The starting design was a 126-residue nanobody (VHH) directed at immunity protein 10 of a polymorphic toxin system from Undibacterium, or possibly one domain of it.

Target sequence: MIIQFSASEAAMDTEYETVTTGVTNGEEYLLFQRHEIHGDEDDTGVYIEYQDQCQAGENIVASVSLSRNLLTVILAAPLYQRKEISSFEICLNISDAQFTALRQGLEFTFWDRMDQLLIVE

Starting design: QVQLVESGGGLVQAGDSLRLSCAASGRTSSIVTMAWFRQAPGKEREFVAAIRWFFGIPYYADSVRGRFTISKDNAKNTVNLRMNSLKSEDTAIYYCAALVKYEPADPSDPEEYDYWGQGTQVTVSS

Structure prediction before any mutation:
Amino acid sequence: MIIQFSASEAAMDTEYETVTTGVTNGEEYLLFQRHEIHGDEDDTGVYIEYQDQCQAGENIVASVSLSRNLLTVILAAPLYQRKEISSFEICLNISDAQFTALRQGLEFTFWDRMDQLLIVE
Amino acid sequence: QVQLVESGGGLVQAGDSLRLSCAASGRTSSIVTMAWFRQAPGKEREFVAAIRWFFGIPYYADSVRGRFTISKDNAKNTVNLRMNSLKSEDTAIYYCAALVKYEPADPSDPEEYDYWGQGTQVTVSS
């Protein structure tokens, strides 16, 4: 199953030892998180969450493709719940500043697996 | 390391509105989700509503959807629960809870939450 929605907001924020990056339309969201300190003992990889903390997983992303107007995410393994979801296609209606934040957050999140992240100019 | 303090409880009439607040202090930057639970006498603690902190996206129990609104105030590290169209069955002690882990979790499950307030009584008379 492919999840599709249009996002009107994107953000990146650094909370205590965690970088969170995501997109939303105010009802639906997709977010990623990564430990702020690369290679730390607590750095367990890439976390992804769709809409609910039950619909999440660690190290289950196969690839992310980001262009100015589209975010595509393909899963290699199922979410904890809603296991039928295999991918996301999210139209981006966001500002240039928000797009920059989204890109920077994804680059930080995938720092040790950049082959899974494609930035399309 | 997170302290939660509820306020705003009281006695109201059926059909009235009431606003609960939960102020968080301490290591609040680690909060992932905040929630309200309630417990009526002789019953188990019941999920009411939760808010995912990052985008402020709410999640509601079916019994309160459309009547209750959860919201956050980042400047005050406060979560609010606006309760409209109150019914006698809404009578309970309302607890604020905070979840601080970035793992798959069921936000409606009280066992997932790391920190709890002491609760505030809401009584709805008919």
């Amino acid at each position: 199953m492919i999840i599709q929605f249009s996002a009107s907001e994107a953000a990146m924020d650094t909370e205590y030892e965690t970088v969170t990056t995501g997109v939303t339309n105010g009802e639906e969201y997709l977010l990623f998180q990564r430990h702020e300190i690369h290679g730390d003992e607590d750095d367990t990889g890439v976390y992804i969450e769709y809409q609910d903390q039950c619909q999440a997983g660690e190290n289950i992303v196969a690839s992310v493709s980001l262009s100015r107007n589209l975010l595509t995410v393909i899963l290699a393994a199922p979410l904890y719940q809603r296991k039928e979801i295999s991918s996301f296609e999210i139209c981006l209606n966001i500002s240039d500043a928000q797009f920059t934040a989204l890109r920077q957050g994804l680059e930080f999140t995938f720092w040790d697996r950049m082959d899974q992240l494609l930035i399309v100019e | 390391q997170v302290q939660l303090v509820e306020s705003g409880g009281g006695l109201v009439q059926a059909g009235d509105s009431l606003r609960l607040s939960c102020a968080a202090s301490g290591r609040t930057s680690s909060i992932v989700t905040m929630a309200w639970f309630r417990q009526a006498p002789g019953k188990e603690r019941e999920f009411v509503a939760a808010i995912r902190w990052f985008f402020g996206i709410p999640y509601y129990a079916d019994s309160v959807r459309g009547r209750f609104t959860i919201s956050k105030d980042n400047a005050k590290n406060t979560v609010n629960l606006r309760m409209n169209s109150l019914k006698s069955e809404d009578t309970a002690i309302y607890y604020c809870a905070a979840l601080v882990k970035y793992e798959p979790a069921d936000p409606s499950d009280p066992e997932e939450y790391d920190y709890w307030g002491q609760g505030t009584q809401v009584t709805v008379s008919s």

The structures and binding outcomes described here were computed, not measured. Numbering runs sequentially along each chain, with no antibody scheme.

The binder sat mainly on the target's strands. In CDR2, F54 and F55 lay across the stretch from target T20 to T24, I57 touched target G26 and Y29, and R52 formed a salt bridge with target E49. In CDR3, A105 paired its backbone with the target loop at Q53 and C54, while Y102 and P104 rested on nearby strands. CDR1 reached target Y16 and Q53.

## Design 1

As a result of replacing T with A at position 33, much of the predicted affinity was lost. This CDR1 threonine had hydrogen-bonded to target Q53, and with alanine no reliable binding pose emerged. The hydroxyl may have mattered, or the branched side chain may have supported the neighbouring loops.

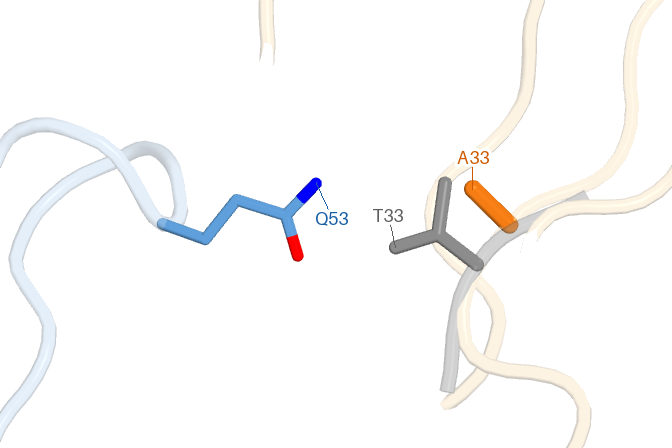
T to A at binder position 33 beside target Q53, with the old side chain gray, the new one orange and the target blue. Each close-up shows one of several predicted models, with close polar atoms joined by dashes; the text goes by what most predictions agree on, which may be fewer bonds.

## Design 2

The sequence containing Y to T at position 102 was predicted to bind about as tightly as the parent sequence, and was not kept. The CDR3 tyrosine had touched target T18 and Q33, whereas threonine reached only Q33. The ring seemed dispensable at this stage.

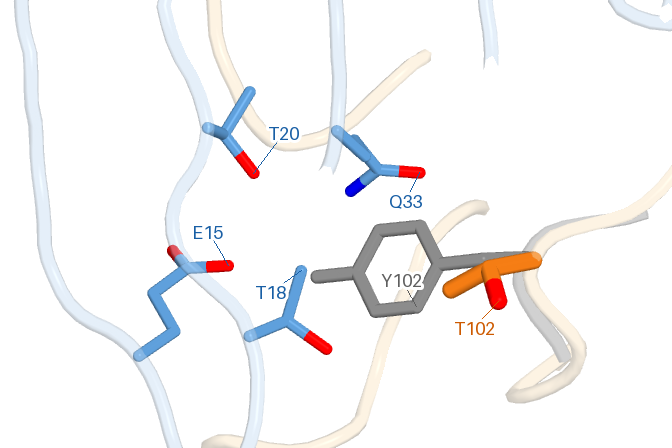
Y to T at position 102, with target E15, T18, T20 and Q33.

## Design 3

The predicted binding verdict for R to V at position 27 was an improvement, and this became the parent sequence. Both side chains lay against target Y16, and binder S30 gained a hydrogen bond to the backbone of target E15. A compact hydrophobic residue may have suited the tyrosine ring and helped CDR1 settle.

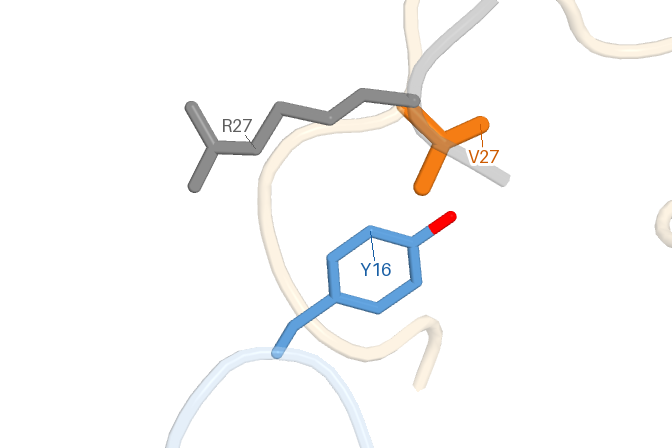
R to V at position 27, with target Y16.

## Design 4

Following F to M at position 55, modelled binding was greatly reduced. The CDR2 phenylalanine had covered target E9, G22, V23, T24 and Y29. Methionine picked up A10 but lost G22 and Y29, and binder R52 lost a hydrogen bond to target Q33. A flexible chain probably could not substitute for a flat ring lying over the glycine and beside the tyrosine.

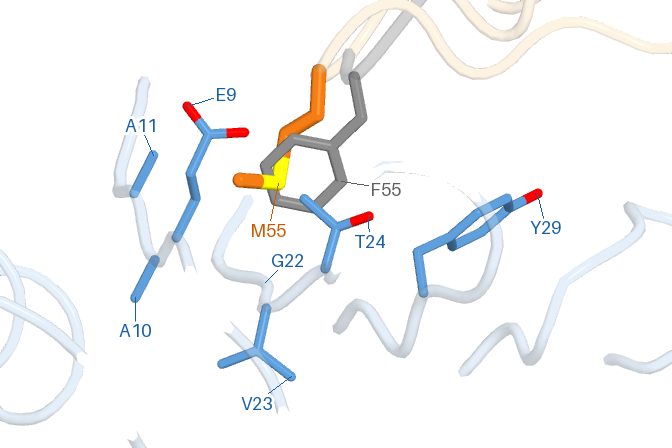
F to M at position 55, with target E9, G22 to T24 and Y29 among the residues drawn.

## Design 5

With L replaced by S at position 99, predicted affinity fell steeply. In the parent sequence, this CDR3 leucine leaned against target Q53. Serine made no lasting contact, the pose shifted, and binder T33 and R52 lost hydrogen bonds to target Q53 and Q33, respectively. The leucine's bulk may have braced the surrounding interface.

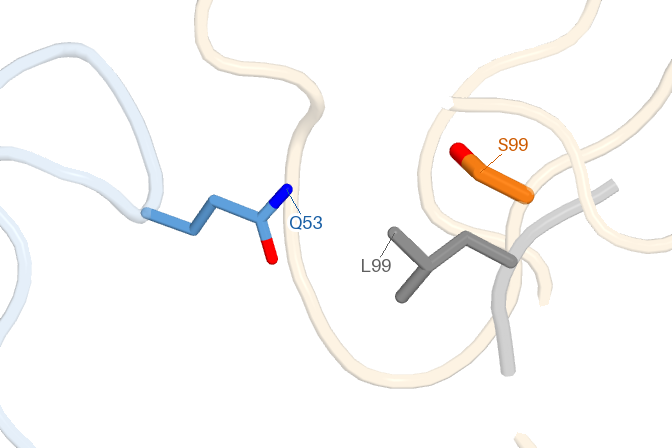
L to S at position 99, with target Q53.

## Design 6

The sequence containing A to G at position 105 was predicted to bind more tightly and became the parent sequence. Glycine gave up alanine's side-chain contact with target Q53 but kept the backbone hydrogen bonds to Q53 and C54. Binder R52 now hydrogen-bonded to target Q53 instead of Q33, and binder Y102 reached target L31. Removing the methyl may have let the CDR3 backbone fit more comfortably.

Binder T33 also lost its bond to target Q53, so that bond alone may not explain the result with alanine at position 33.

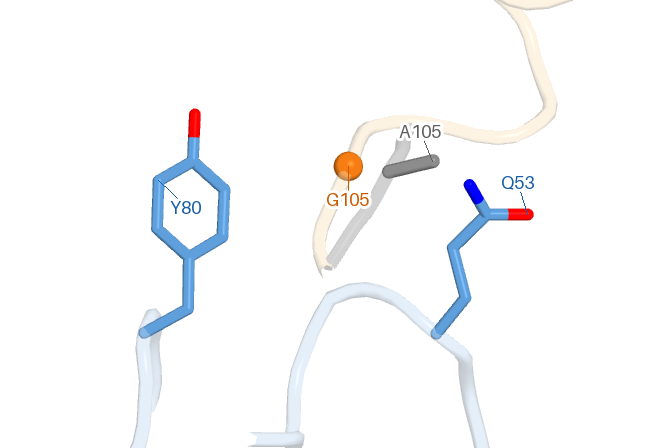
A to G at position 105, with target Q53 and Y80.

## Design 7

For F to H at position 54, the computed binding verdict was much worse. The CDR2 phenylalanine had rested on target A11, T20, T21 and L31, and the histidine design had no dependable pose. A smaller, polar ring probably suited this largely nonpolar patch poorly.

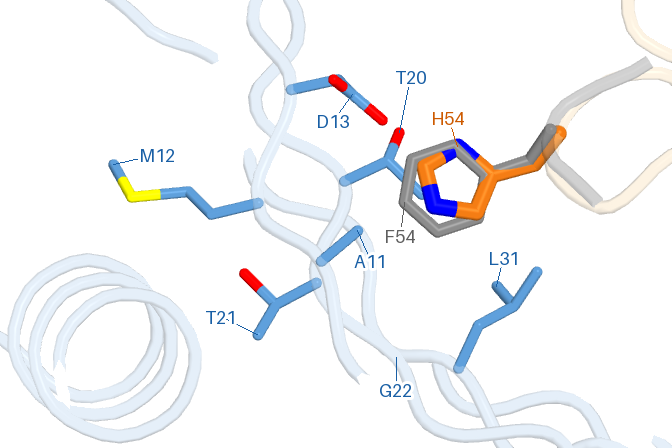
F to H at position 54, with target residues including A11, T20, T21 and L31.

## Design 8

Following I to F at position 57, predicted binding was enhanced, and the replacement joined the parent sequence. Isoleucine had touched target G26 and Y29, while phenylalanine also spanned the intervening E27 and E28. Binder P104 gained target G57 and E58, although binder R52 lost its hydrogen bond to target Q53. The broad CDR2 ring likely helped by covering more of the target loop.

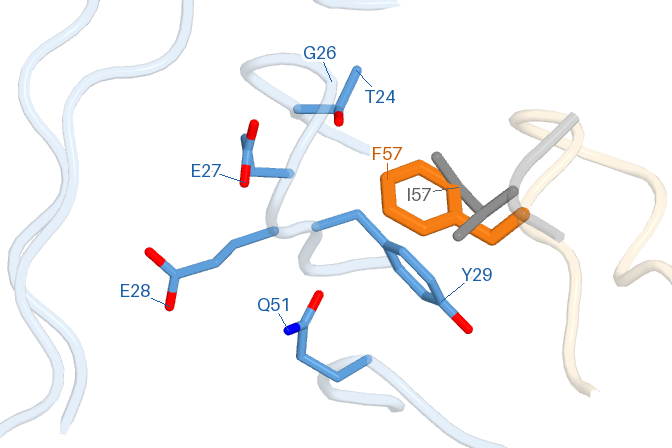
I to F at position 57, with target T24, G26 to Y29 and Q51.

## Design 9

As a result of F to L at position 57, predicted affinity dropped sharply. Leucine touched only target G26 and Y29, as isoleucine had, and the hydrogen bonds from binder R52 to target Y47 and from the binder E103 backbone to target Q53 disappeared. Both aliphatic residues thus trailed phenylalanine, suggesting that reach and flatness mattered beyond hydrophobicity.

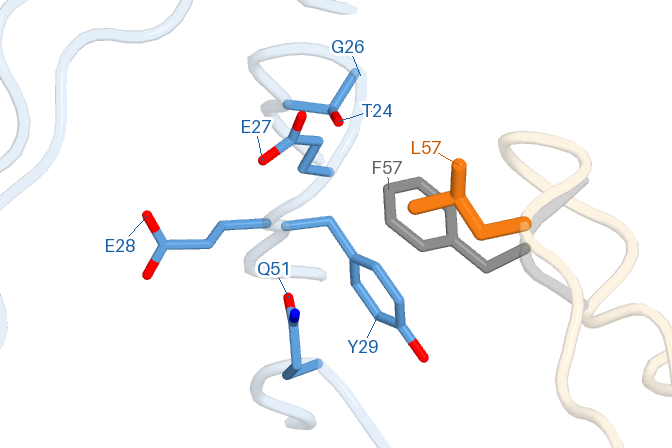
F to L at position 57, with target T24, G26 to Y29 and Q51.

## Design 10

The sequence containing F to Y at position 55 was expected to bind far more loosely. Phenylalanine had fitted against target G22, V23, T24 and Y29, but tyrosine yielded no trustworthy pose. The added hydroxyl may have lacked room or a hydrogen-bonding partner.

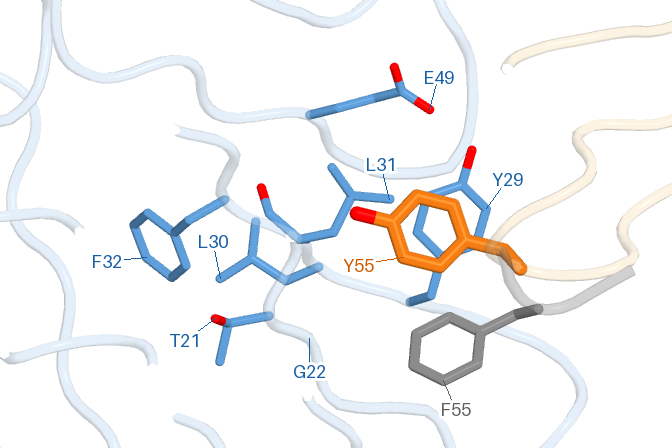
F to Y at position 55, laid onto the parent's pose, with target residues including G22, Y29, L31 and E49.

## Design 11

The predicted verdict on F to N at position 54 was a severe worsening of binding. Phenylalanine's contacts with target A11, D13, T20, T21 and L31 gave way to an uncertain pose. Like histidine, asparagine was probably too small and polar to cover this patch.

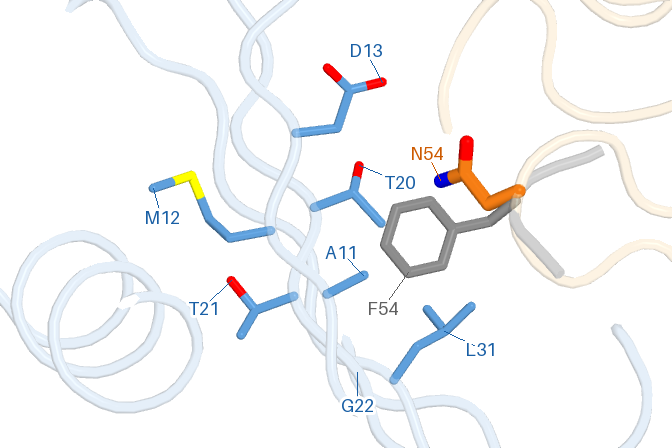
F to N at position 54, laid onto the parent's pose, with target residues including A11, D13, T20 and L31.

## Design 12

Following P to W at position 104, computed binding was much weaker. The CDR3 proline had nestled among target Y47, A56, G57, E58 and Y80, and the tryptophan design could not be placed reliably. The large ring may have crowded the site, and the loop also lost proline's backbone constraint.

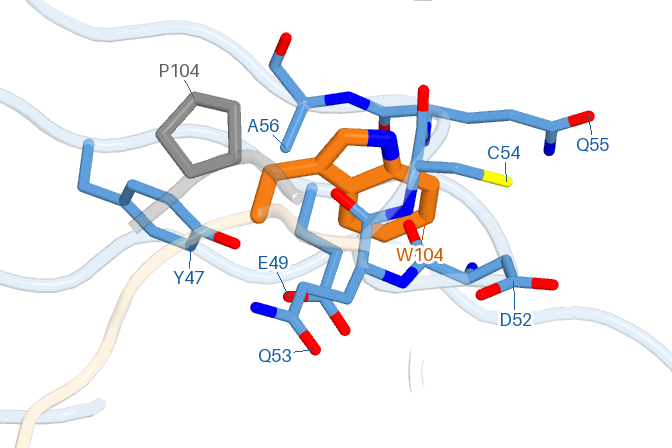
P to W at position 104, laid onto the parent's pose, with target Y47, E49 and D52 to A56.

## Design 13

Replacing P with N at position 104 cost a great deal of predicted affinity. Of proline's partners, asparagine retained only target Y80. Binder E112 lost its hydrogen bond to target Q53, while binder R52 regained one. Since even a small residue fared badly, proline's rigid, nonpolar shape probably counted as well as its size.

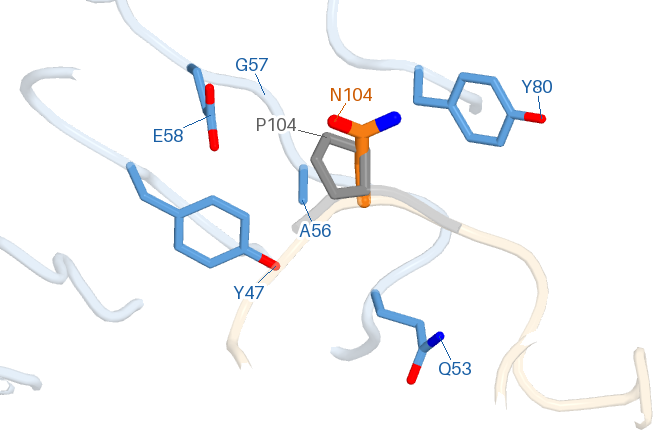
P to N at position 104, with target Y47, Q53, A56 to E58 and Y80.

## Design 14

The sequence containing F to L at position 55 bound far more loosely in the prediction. Leucine kept target T24 but lost G22, V23 and Y29, and new contacts from binder F54 and Y102 did not compensate. Together with methionine and tyrosine, this suggested a site shaped for an unsubstituted aromatic ring.

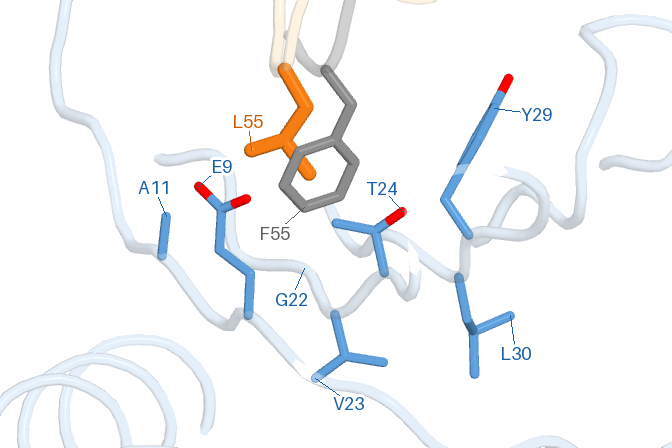
F to L at position 55, with target G22 to T24 and Y29 among the residues drawn.

## Design 15

For F to M at position 54, the modelled binding verdict was far worse. Methionine preserved the contacts with target A11, T20, T21 and L31, losing D13, while binder P104 slipped from target G57 and E58. These modest changes did not fully explain so large a drop. The site appeared to favor a ring that was both rigid and nonpolar.

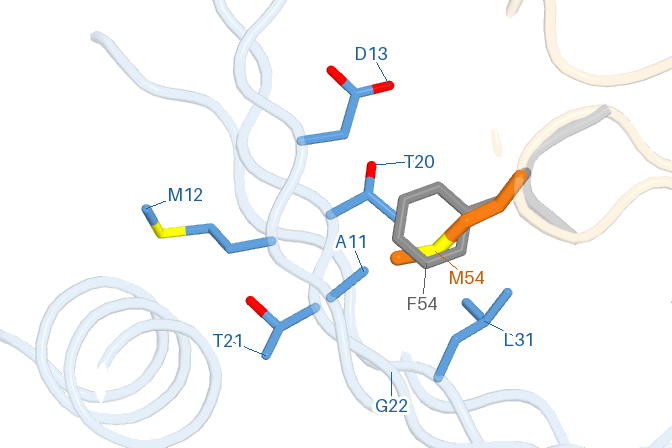
F to M at position 54, with target residues including A11, D13, T20, T21 and L31.

## Design 16

Following P to L at position 104, predicted binding was greatly reduced. Proline's fit between target Y47, Y80 and the A56 to E58 strand gave way to no credible pose. Hydrophobicity alone was apparently insufficient, and all three replacements here pointed to proline's compact ring and backbone constraint.

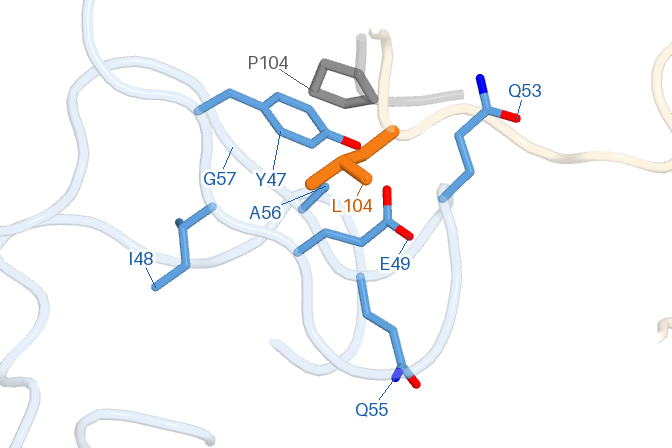
P to L at position 104, laid onto the parent's pose, with target residues including Y47, Q53, A56 and G57.

## What the target wants

The best sequence was design 8, which carried R to V at position 27, A to G at position 105 and I to F at position 57. It was predicted to bind far better than the starting design, with a confidently modelled interface.

Final design: QVQLVESGGGLVQAGDSLRLSCAASGVTSSIVTMAWFRQAPGKEREFVAAIRWFFGFPYYADSVRGRFTISKDNAKNTVNLRMNSLKSEDTAIYYCAALVKYEPGDPSDPEEYDYWGQGTQVTVSS

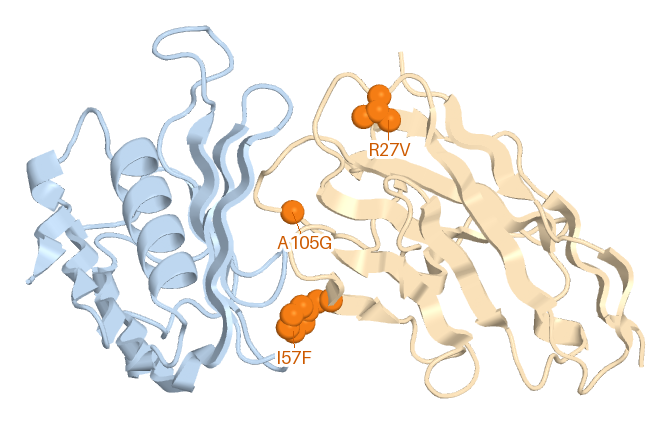
The final complex, with the target pale blue, the binder pale orange and the side chains that differ from the start as orange spheres.

The predictions favored phenylalanine at three CDR2 positions: 54 over the target's A11, T20 and L31 patch, 55 between target G22 to T24 and Y29, and 57 along target G26 to Y29. In CDR3 they favored proline at 104, among target Y47, A56 and Y80, and glycine at 105, pairing its backbone with target Q53 and C54. In CDR1, compact valine at 27 was preferred to arginine against target Y16. Binder R52, with its salt bridge to target E49, and Y59, hydrogen-bonded to target Y29 and the Q51 backbone, supplied polar contacts but were never varied.

Position 102 tolerated threonine in the starting design. The predictions argued against shrinking binder T33 or L99, replacing the proline at 104, or exchanging the three CDR2 phenylalanines for non-aromatic side chains or, at 54 and 55, more polar rings.